# Nanobody substitutions at the interface with a Tsukamurella flavoprotein

The target is a flavoprotein from Tsukamurella, and the sequence used may represent one domain of it. Its site consists of short helical stretches and neighboring loops, rich in proline, methionine and leucine. All structures and outcomes here are computed, and none rests on a binding measurement.

Target sequence: MSRPTLYLIGCASPPVLQMHEWVDRAQEAGWAACVILSEAAATWLTSDQLRHLEESTGHPVRSGPRSPFEPDPLPPAHAAVGVPVTFATLNKIATGVTDTIPVGKVCELAGSGLPVALVPRFHEANMTHPQLPLSMTALSTMGIRVAPTGDADDETFDREFDKALAWLRESL

Starting nanobody (VHH, 116 residues): EVQLQASGGGLVQAGGSLRLSCAASRSLSSFLTMGWYRQAPGKQRELVASINKHGPTHYPDSVKGRFAISRDNAENTVYLQMNSLKPEDTAVYYCNTLDRDLRLFWGQGTQVTVSS

This is the structural model for those sequences.
């Protein structure tokens, strides 16, 4: 059977530095992985790290806008996971502010009825921001699963990523 | 599981006051934020007041100076004092809480109607 395509969407938060790990786990779990990075996150990885991701997945890493006349270099997704997503990205998804590639892709896939999970990492100070309850309500209405990782430690983040992968597979 | 019981809504004349109550089935210390939201027919649910576990409060400009959120940790209850009510404050009011696991709990709404 062909492997379903998973978009791994990484934003500028420290776990993005481990994107090779997230790709490896997704591929071990039976996904054909494709990596999308925010422009900011892409600047945090070296050329060698970006090349490694492209070699591991067999697809280019997408991080910048494309002309509407250029073909999308990635195959169509069956699912997506945001790993990690920032507080800004989470709120933009919830409010439909699709001014970055990560936000645009998440909104397009969720709007198409495809399973999407987010594994956030942001500062504890953002956990009490009054926008967060509103955003969580909107994301739930969109059918998007949000892992309880906000300011969690690395071990919890890792475990919740594996749970998100399992949930995405069950949702196909 | 957290249960939130909102009460105190009703019909009031413009310029009047109401106090809403939200009783929680769990200690308020277990929540990061507690808040009041409202939804008028055909509109999105909007924040009207929040209080975080450290004490700071937040209000949008539309209600600032007229509404006050408070809590009573001994009674596990969050309050919304609404003064100088206007017809545009007419809405269903909901309380909510958010815990550290990003779990969001909503109370049932209580109707507030402000007549001109």
């Amino acid at each position: 059977m062909s492997r379903p395509t998973l978009y791994l969407i990484g934003c500028a938060s420290p776990p993005v530095l481990q994107m090779h790990e997230w790709v490896d786990r997704a591929q071990e779990a039976g996904w054909a992985a494709c990596v999308i990075l925010s422009e900011a996150a892409a600047t945090w990885l070296t050329s060698d790290q970006l090349r490694h991701l492209e070699e591991s997945t067999g697809h280019p890493v997408r991080s910048g806008p494309r002309s509407p006349f250029e073909p999308d270099p990635l195959p169509p997704a069956h699912a997506a996971v945001g790993v990690p997503v920032t507080f800004a990205t989470l709120n933009k998804i919830a409010t439909g502010v699709t001014d970055t590639i990560p936000v645009g892709k998440v909104c397009e896939l969720a709007g198409s009825g495809l399973p999407v999970a987010l594994v956030p990492r942001f500062h504890e100070a953002n956990m009490t921001h009054p926008q967060l309850p509103l955003s969580m309500t909107a994301l739930s209405t969109m059918g998007i699963r949000v892992a309880p990782t906000g300011d969690a430690d690395d071990e919890t983040f890792d475990r919740e990523f594996d749970k998100a992968l399992a949930w995405l597979r069950e949702s196909l | 599981e957290v249960q939130l019981q909102a009460s105190g809504g009703g019909l009031v004349q413009a310029g009047g006051s109401l106090r809403l109550s939200c009783a929680a089935s769990r200690s308020l210390s277990s929540f990061l934020t507690m808040g009041w939201y409202r939804q008028a027919p055909g509109k999105q649910r909007e924040l009207v007041a929040s209080i975080n576990k450290h004490g700071p409060t937040h209000y949008p400009d539309s209600v600032k100076g007229r509404f006050a959120i408070s809590r009573d940790n001994a009674e596990n209850t969050v309050y919304l004092q609404m003064n100088s009510l206007k017809p545009e404050d007419t809405a269903v009011y909901y309380c909510n809480t958010l815990d550290r696991d990003l779990r969001l709990f909503w109370g049932q709404g209580t109707q507030v109607t402000v007549s001109s």

Numbering is sequential along each chain and follows no antibody scheme. Initially, the nanobody's CDR1 and CDR2 loops meet target Met127, Thr128 and Pro130, while CDR3 and the framework reach Met127 and the helix from Leu132 to Thr137. Each mutant carries one nanobody substitution and is compared with the template, meaning the best design up to that point.

## CDR1 beside Met127 and Thr128

The first mutant changes leucine 32 to isoleucine, and the modelled interaction is essentially unchanged. Both side chains rest against target Met127, suggesting that this hydrophobic contact tolerates either branching pattern. The starting design remains the template.

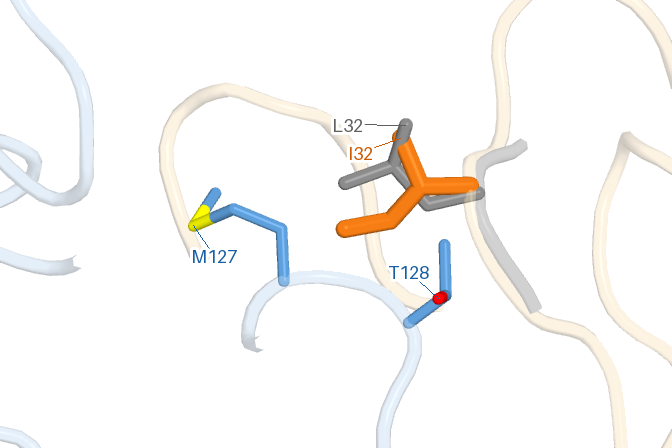
Leucine 32 to isoleucine beside target Met127 and Thr128, with the old side chain in gray, the new one in orange and target residues in blue. Each close-up shows one of several predicted models, with close polar atoms joined by dashes; a bond that most other predictions lack is treated as absent in the text.

With threonine 33 changed to glutamine, the modelled interaction gets much stronger. Threonine only touches target Thr128. Glutamine keeps that contact, reaches Pro133 and hydrogen-bonds to the backbone of Met127 and His129, probably because its longer side chain brings an amide within range of the main chain. The framework also engages more closely: Tyr37 gains a hydrogen bond to the backbone of target Pro130 and a contact with Pro133, while Arg45 meets target Leu134. This mutant becomes the template.

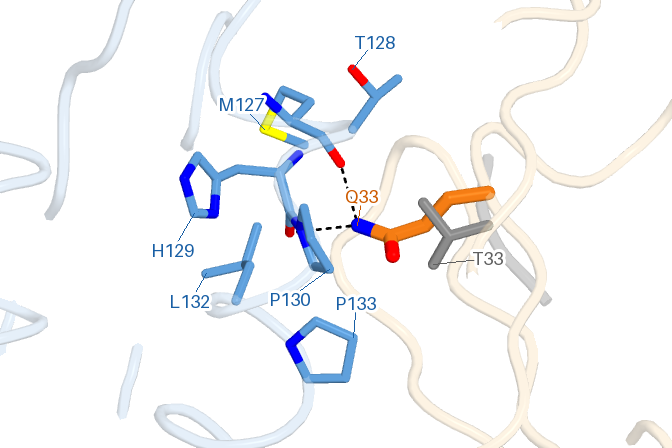
Threonine 33 to glutamine, with target Met127, Thr128, His129, Pro130, Leu132 and Pro133.

Changing the new glutamine 33 to aspartate has a strongly negative predicted effect. Aspartate touches only target Pro133, and the backbone hydrogen bonds disappear along with the recent gains at framework Tyr37 and Arg45. Small additions to CDR3 packing do not compensate. Aspartate is shorter, charged and normally unable to donate a hydrogen bond, any of which could make it a poor partner for this backbone. Gln33 stays.

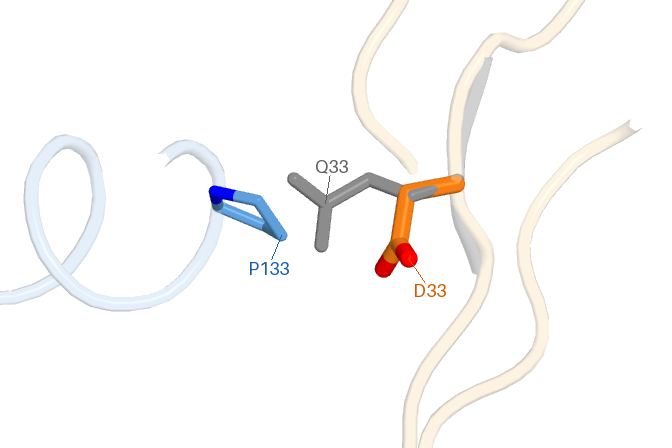
Glutamine 33 to aspartate near target Pro133, with the old binder laid onto the new pose.

## CDR3 and CDR1 around the helix and adjoining loops

The mutant with leucine 104 changed to tyrosine underperforms the template in silico by a wide margin. In the template, this CDR3 leucine lies against target Pro133. The tyrosine mutant cannot be placed reliably on the target, so its contacts are unknown. The ring may be too bulky for the space beside the helix, and it is not retained.

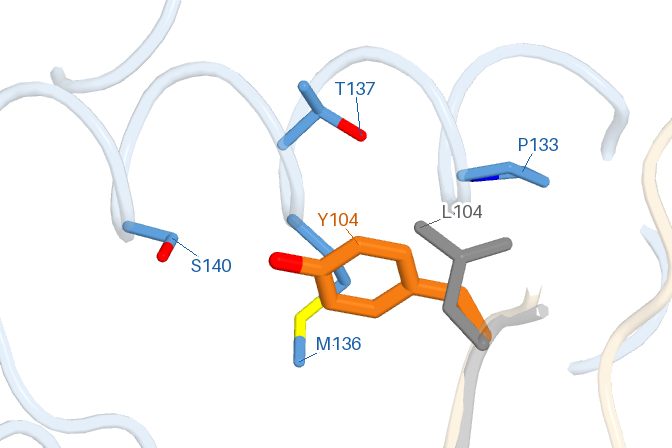
Leucine 104 to tyrosine, with target Pro133, Met136, Thr137 and Ser140.

Substituting leucine 102 to tryptophan in CDR3 makes the modelled interaction weaker. Leucine contacts target Met127 and Pro148, and tryptophan extends this to Pro120, Phe122, Met136, Val146 and Gly150. Nanobody Leu98 also reaches Met136, but nanobody Arg100 loses its salt bridges to target Glu124 and Asp151. Fitting the large ring may shift the loop at the expense of these charge pairs. Despite the broader packing, the template keeps Leu102.

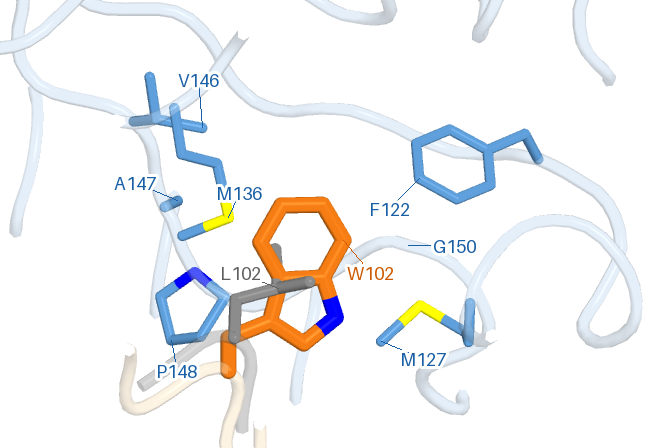
Leucine 102 to tryptophan among target Phe122, Met127, Met136, Val146, Ala147, Pro148 and Gly150.

In CDR1, serine 30 to threonine has a neutral predicted effect. Neither residue makes lasting contact with the target, so the added methyl group apparently has nothing to engage. Ser30 is kept.

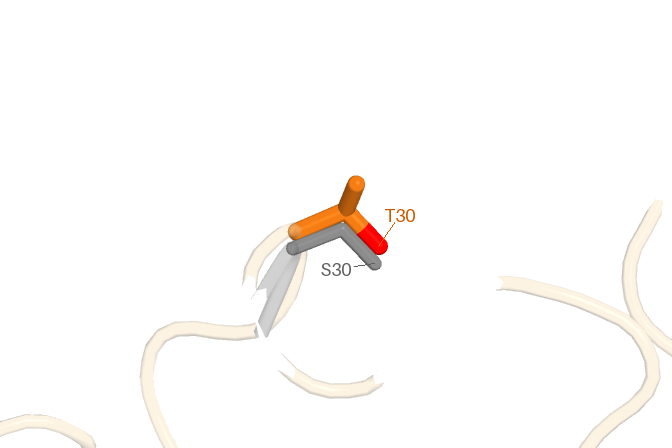
Serine 30 to threonine, with no target residue close enough to be drawn.

When arginine 100 is changed to tyrosine, the modelled interaction gets far weaker. This CDR3 arginine forms salt bridges with target Glu124 and Asp151, whereas tyrosine finds no persistent partner. Framework Tyr37 also loses contact with target Pro133. The acidic edge of the site appears to favor a long, positively charged side chain, and Arg100 remains.

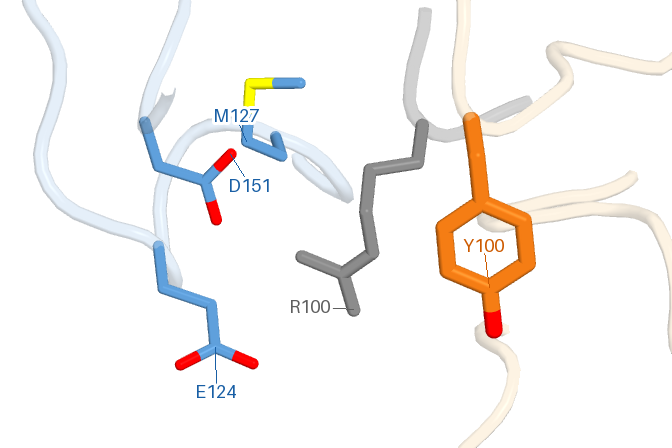
Arginine 100 to tyrosine, with target Glu124, Met127 and Asp151.

The mutant carrying leucine 104 to valine greatly outperforms the template in silico. Although smaller, valine touches target Met136 as well as Pro133. Its CDR3 neighbors gain contacts too: Leu98 with Pro133, Asp101 with Pro148 and Leu102 with Met136. A shorter side chain plausibly lets the whole loop settle closer to the target, outweighing the loss of Tyr37's contact with Pro133 and Arg100's salt bridge to Glu124. The template now carries Gln33 and Val104.

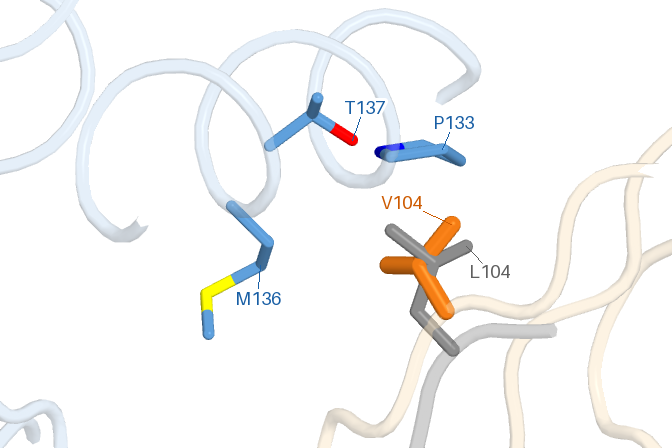
Leucine 104 to valine, with target Pro133, Met136 and Thr137.

For valine 104 to lysine, the predicted effect is large and negative. Valine sits against target Pro133 and Met136, while the lysine mutant yields no dependable bound arrangement. A long, charged side chain is probably hard to accommodate on this nonpolar patch. Val104 stays.

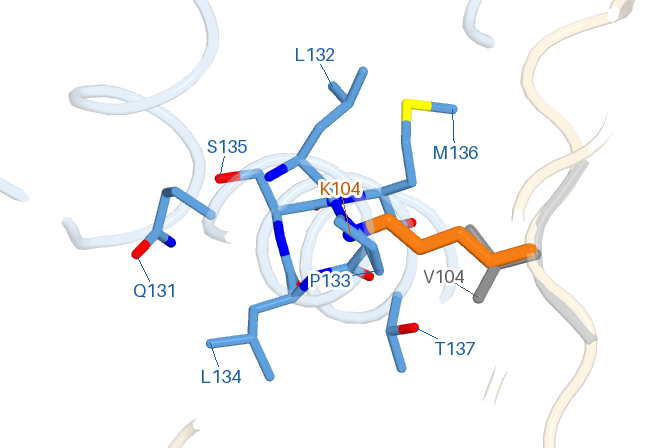
Valine 104 to lysine beside target Gln131 through Thr137, with the variant laid onto the earlier design's pose.

Lengthening aspartate 101 to glutamate leaves the modelled interaction about as strong as before. Both acidic CDR3 residues touch target Pro148, and the extra methylene adds no new partner. The template keeps Asp101.

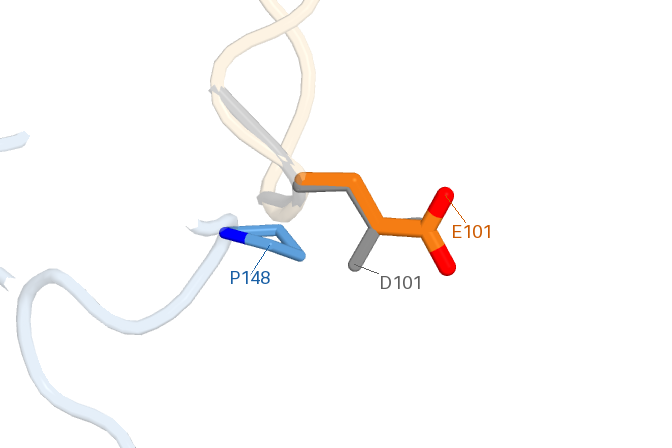
Aspartate 101 to glutamate beside target Pro148.

The leucine 98 to phenylalanine mutant performs on a par with the template in silico. The ring preserves this CDR3 leucine's contacts with target Leu132 and Pro133 and adds Met136, but nanobody Asn96 loses touch with Pro133. The gain and loss may cancel, and Leu98 is retained.

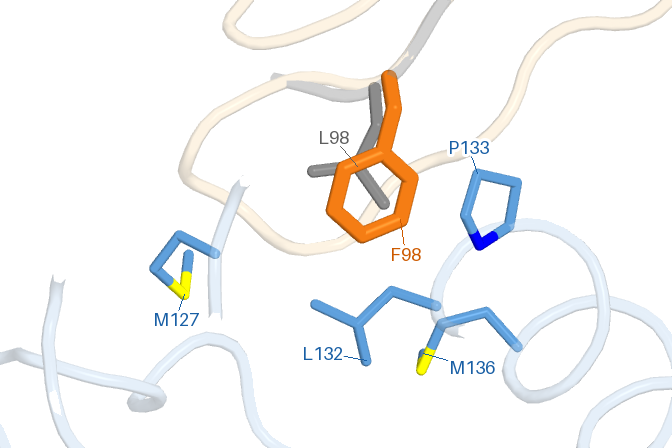
Leucine 98 to phenylalanine, with target Met127, Leu132, Pro133 and Met136.

## CDR2 beside Pro130

Histidine 58 to asparagine has no appreciable predicted effect. Either residue lies against target Pro130, so the imidazole ring appears dispensable for this contact. His58 stays in the template.

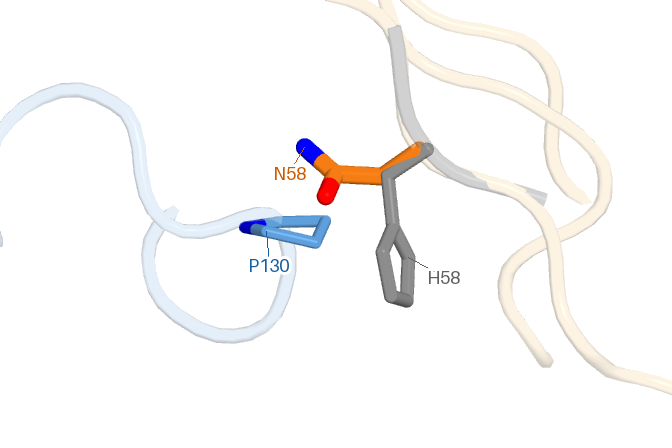
Histidine 58 to asparagine beside target Pro130.

## CDR3 and CDR1 around Pro133 and Met127

At the base of CDR3, asparagine 96 to glutamine makes the modelled interaction much weaker. Both residues contact target Pro133. In the mutant, however, nanobody Gln33 loses its hydrogen bond to the Met127 backbone, and nanobody Leu98 no longer touches Pro133. The longer side chain may crowd these neighbors out of position, and Asn96 is kept.

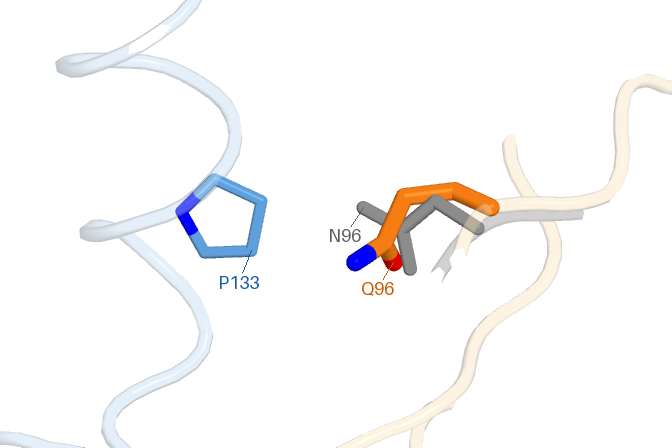
Asparagine 96 to glutamine beside target Pro133.

With valine 104 changed to isoleucine, the mutant substantially underperforms in silico. Isoleucine touches the same target residues, Pro133 and Met136, and only the contact between nanobody Asp101 and target Pro148 is lost. The contacts alone do not explain so large a drop. A tight size limit would fit the results for leucine, tyrosine and lysine as well. Val104 remains.

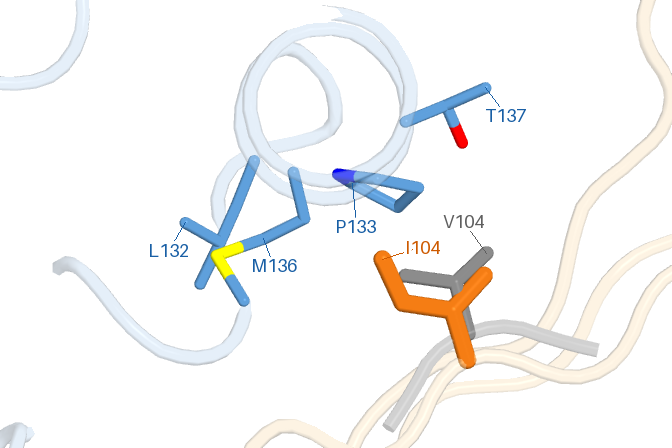
Valine 104 to isoleucine, with target Leu132, Pro133, Met136 and Thr137.

The predicted effect of leucine 98 to proline is strongly negative. Proline keeps target Pro133 but trades Leu132 for Met127 and Thr128. Nanobody Leu32 moves from Met127 to Thr128, nanobody Ser50 meets target Pro130, and Gln33 loses its backbone hydrogen bonds to Met127 and His129. Proline's constrained backbone may reshape CDR3 and disturb the adjacent CDR1. The substitution is not carried forward.

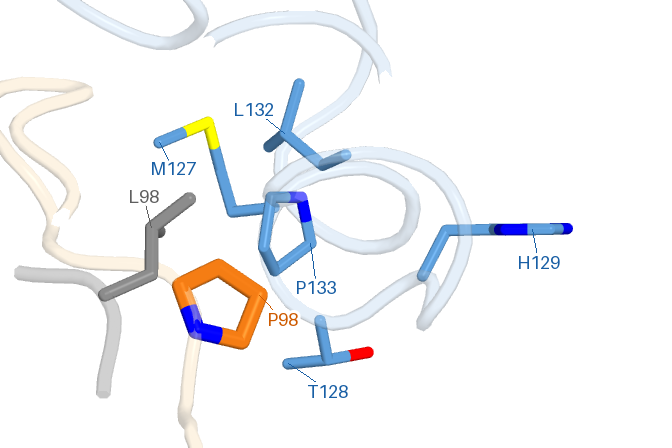
Leucine 98 to proline, with target Met127, Thr128, His129, Leu132 and Pro133.

Changing leucine 98 to isoleucine also weakens the modelled interaction, though less severely. Contacts with target Leu132 and Pro133 persist, while nanobody Asp101 loses target Pro148. Since the larger phenylalanine is tolerated, the likelier cause is isoleucine's branching next to the backbone, which could alter the loop's shape. The template keeps Leu98.

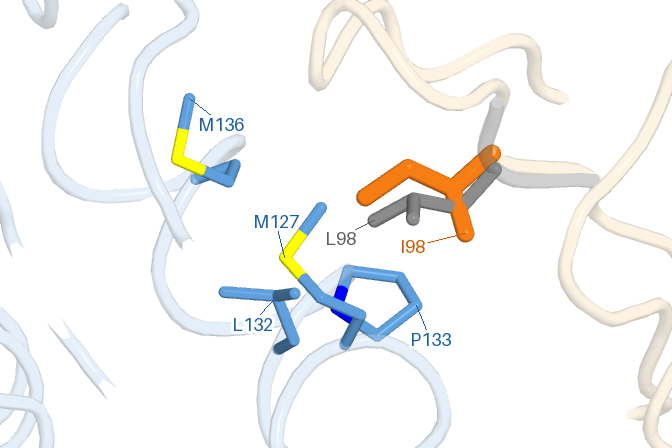
Leucine 98 to isoleucine, with target Met127, Leu132, Pro133 and Met136.

In CDR1, leucine 32 to asparagine gives a mutant that underperforms in silico. Leucine rests against target Met127, whereas asparagine only grazes Met127 and Thr128. Nanobody Arg100 also loses its salt bridge to target Asp151. Given the neutral result for isoleucine, the position appears to need a hydrophobic side chain against the methionine. Leu32 stays.

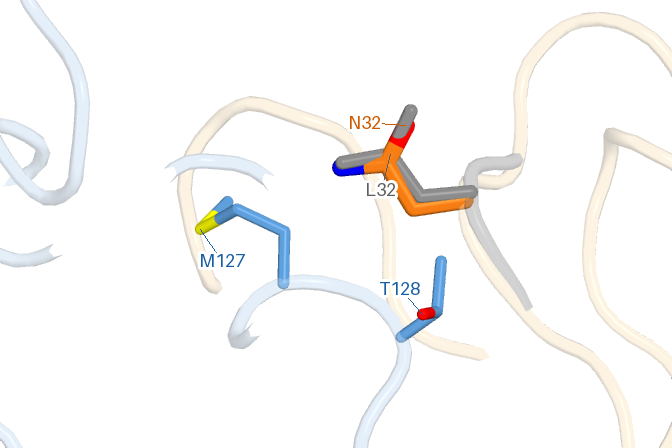
Leucine 32 to asparagine beside target Met127 and Thr128.

## The whole interface

The best design carries two substitutions, threonine 33 to glutamine and leucine 104 to valine. It far outperforms the starting nanobody in silico, and its interface is predicted with confidence.

Final nanobody: EVQLQASGGGLVQAGGSLRLSCAASRSLSSFLQMGWYRQAPGKQRELVASINKHGPTHYPDSVKGRFAISRDNAENTVYLQMNSLKPEDTAVYYCNTLDRDLRVFWGQGTQVTVSS

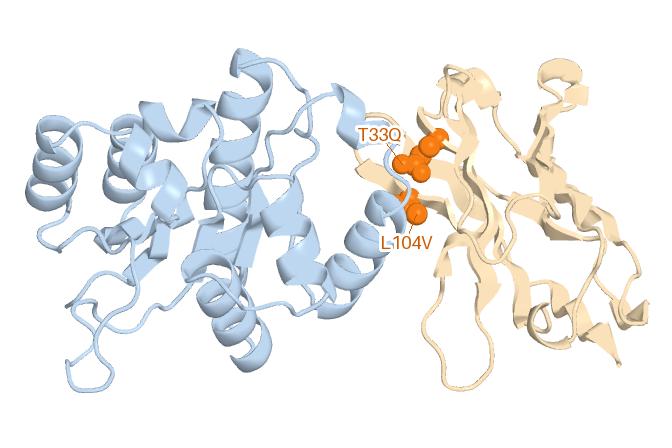
The final complex, with the target in pale blue, the binder in pale orange and the side chains that differ from the start as orange spheres.

The predictions favor a binder that combines close hydrophobic packing with well-placed polar anchors. Nanobody position 33 is best served by glutamine, which reaches the backbone of target Met127 and His129. Position 100 favors arginine opposite target Asp151. Against target Pro133 and Met136, position 104 favors compact valine over every larger residue tried, and the neighboring position 96 favors asparagine over glutamine.

Hydrophobic side chains complete the core: leucine or isoleucine at 32 against target Met127, leucine or phenylalanine at 98 against Leu132 and Pro133, and leucine at 102 against Met127 and Met136. Framework Tyr37, Arg45, Leu47 and Trp106 cover target Pro130, Pro133, Leu134 and Thr137 in the model, although none is tested by substitution. Positions 30, 58 and 101 accept the conservative changes tried without predicted benefit.

The predictions argue against extra bulk at 96, 102 and 104, proline or isoleucine at 98, asparagine at 32, aspartate at 33 and removal of the positive charge at 100. They favor side chains that fit while leaving the neighboring hydrogen bonds and packing in place, even when a larger residue would touch more of the target.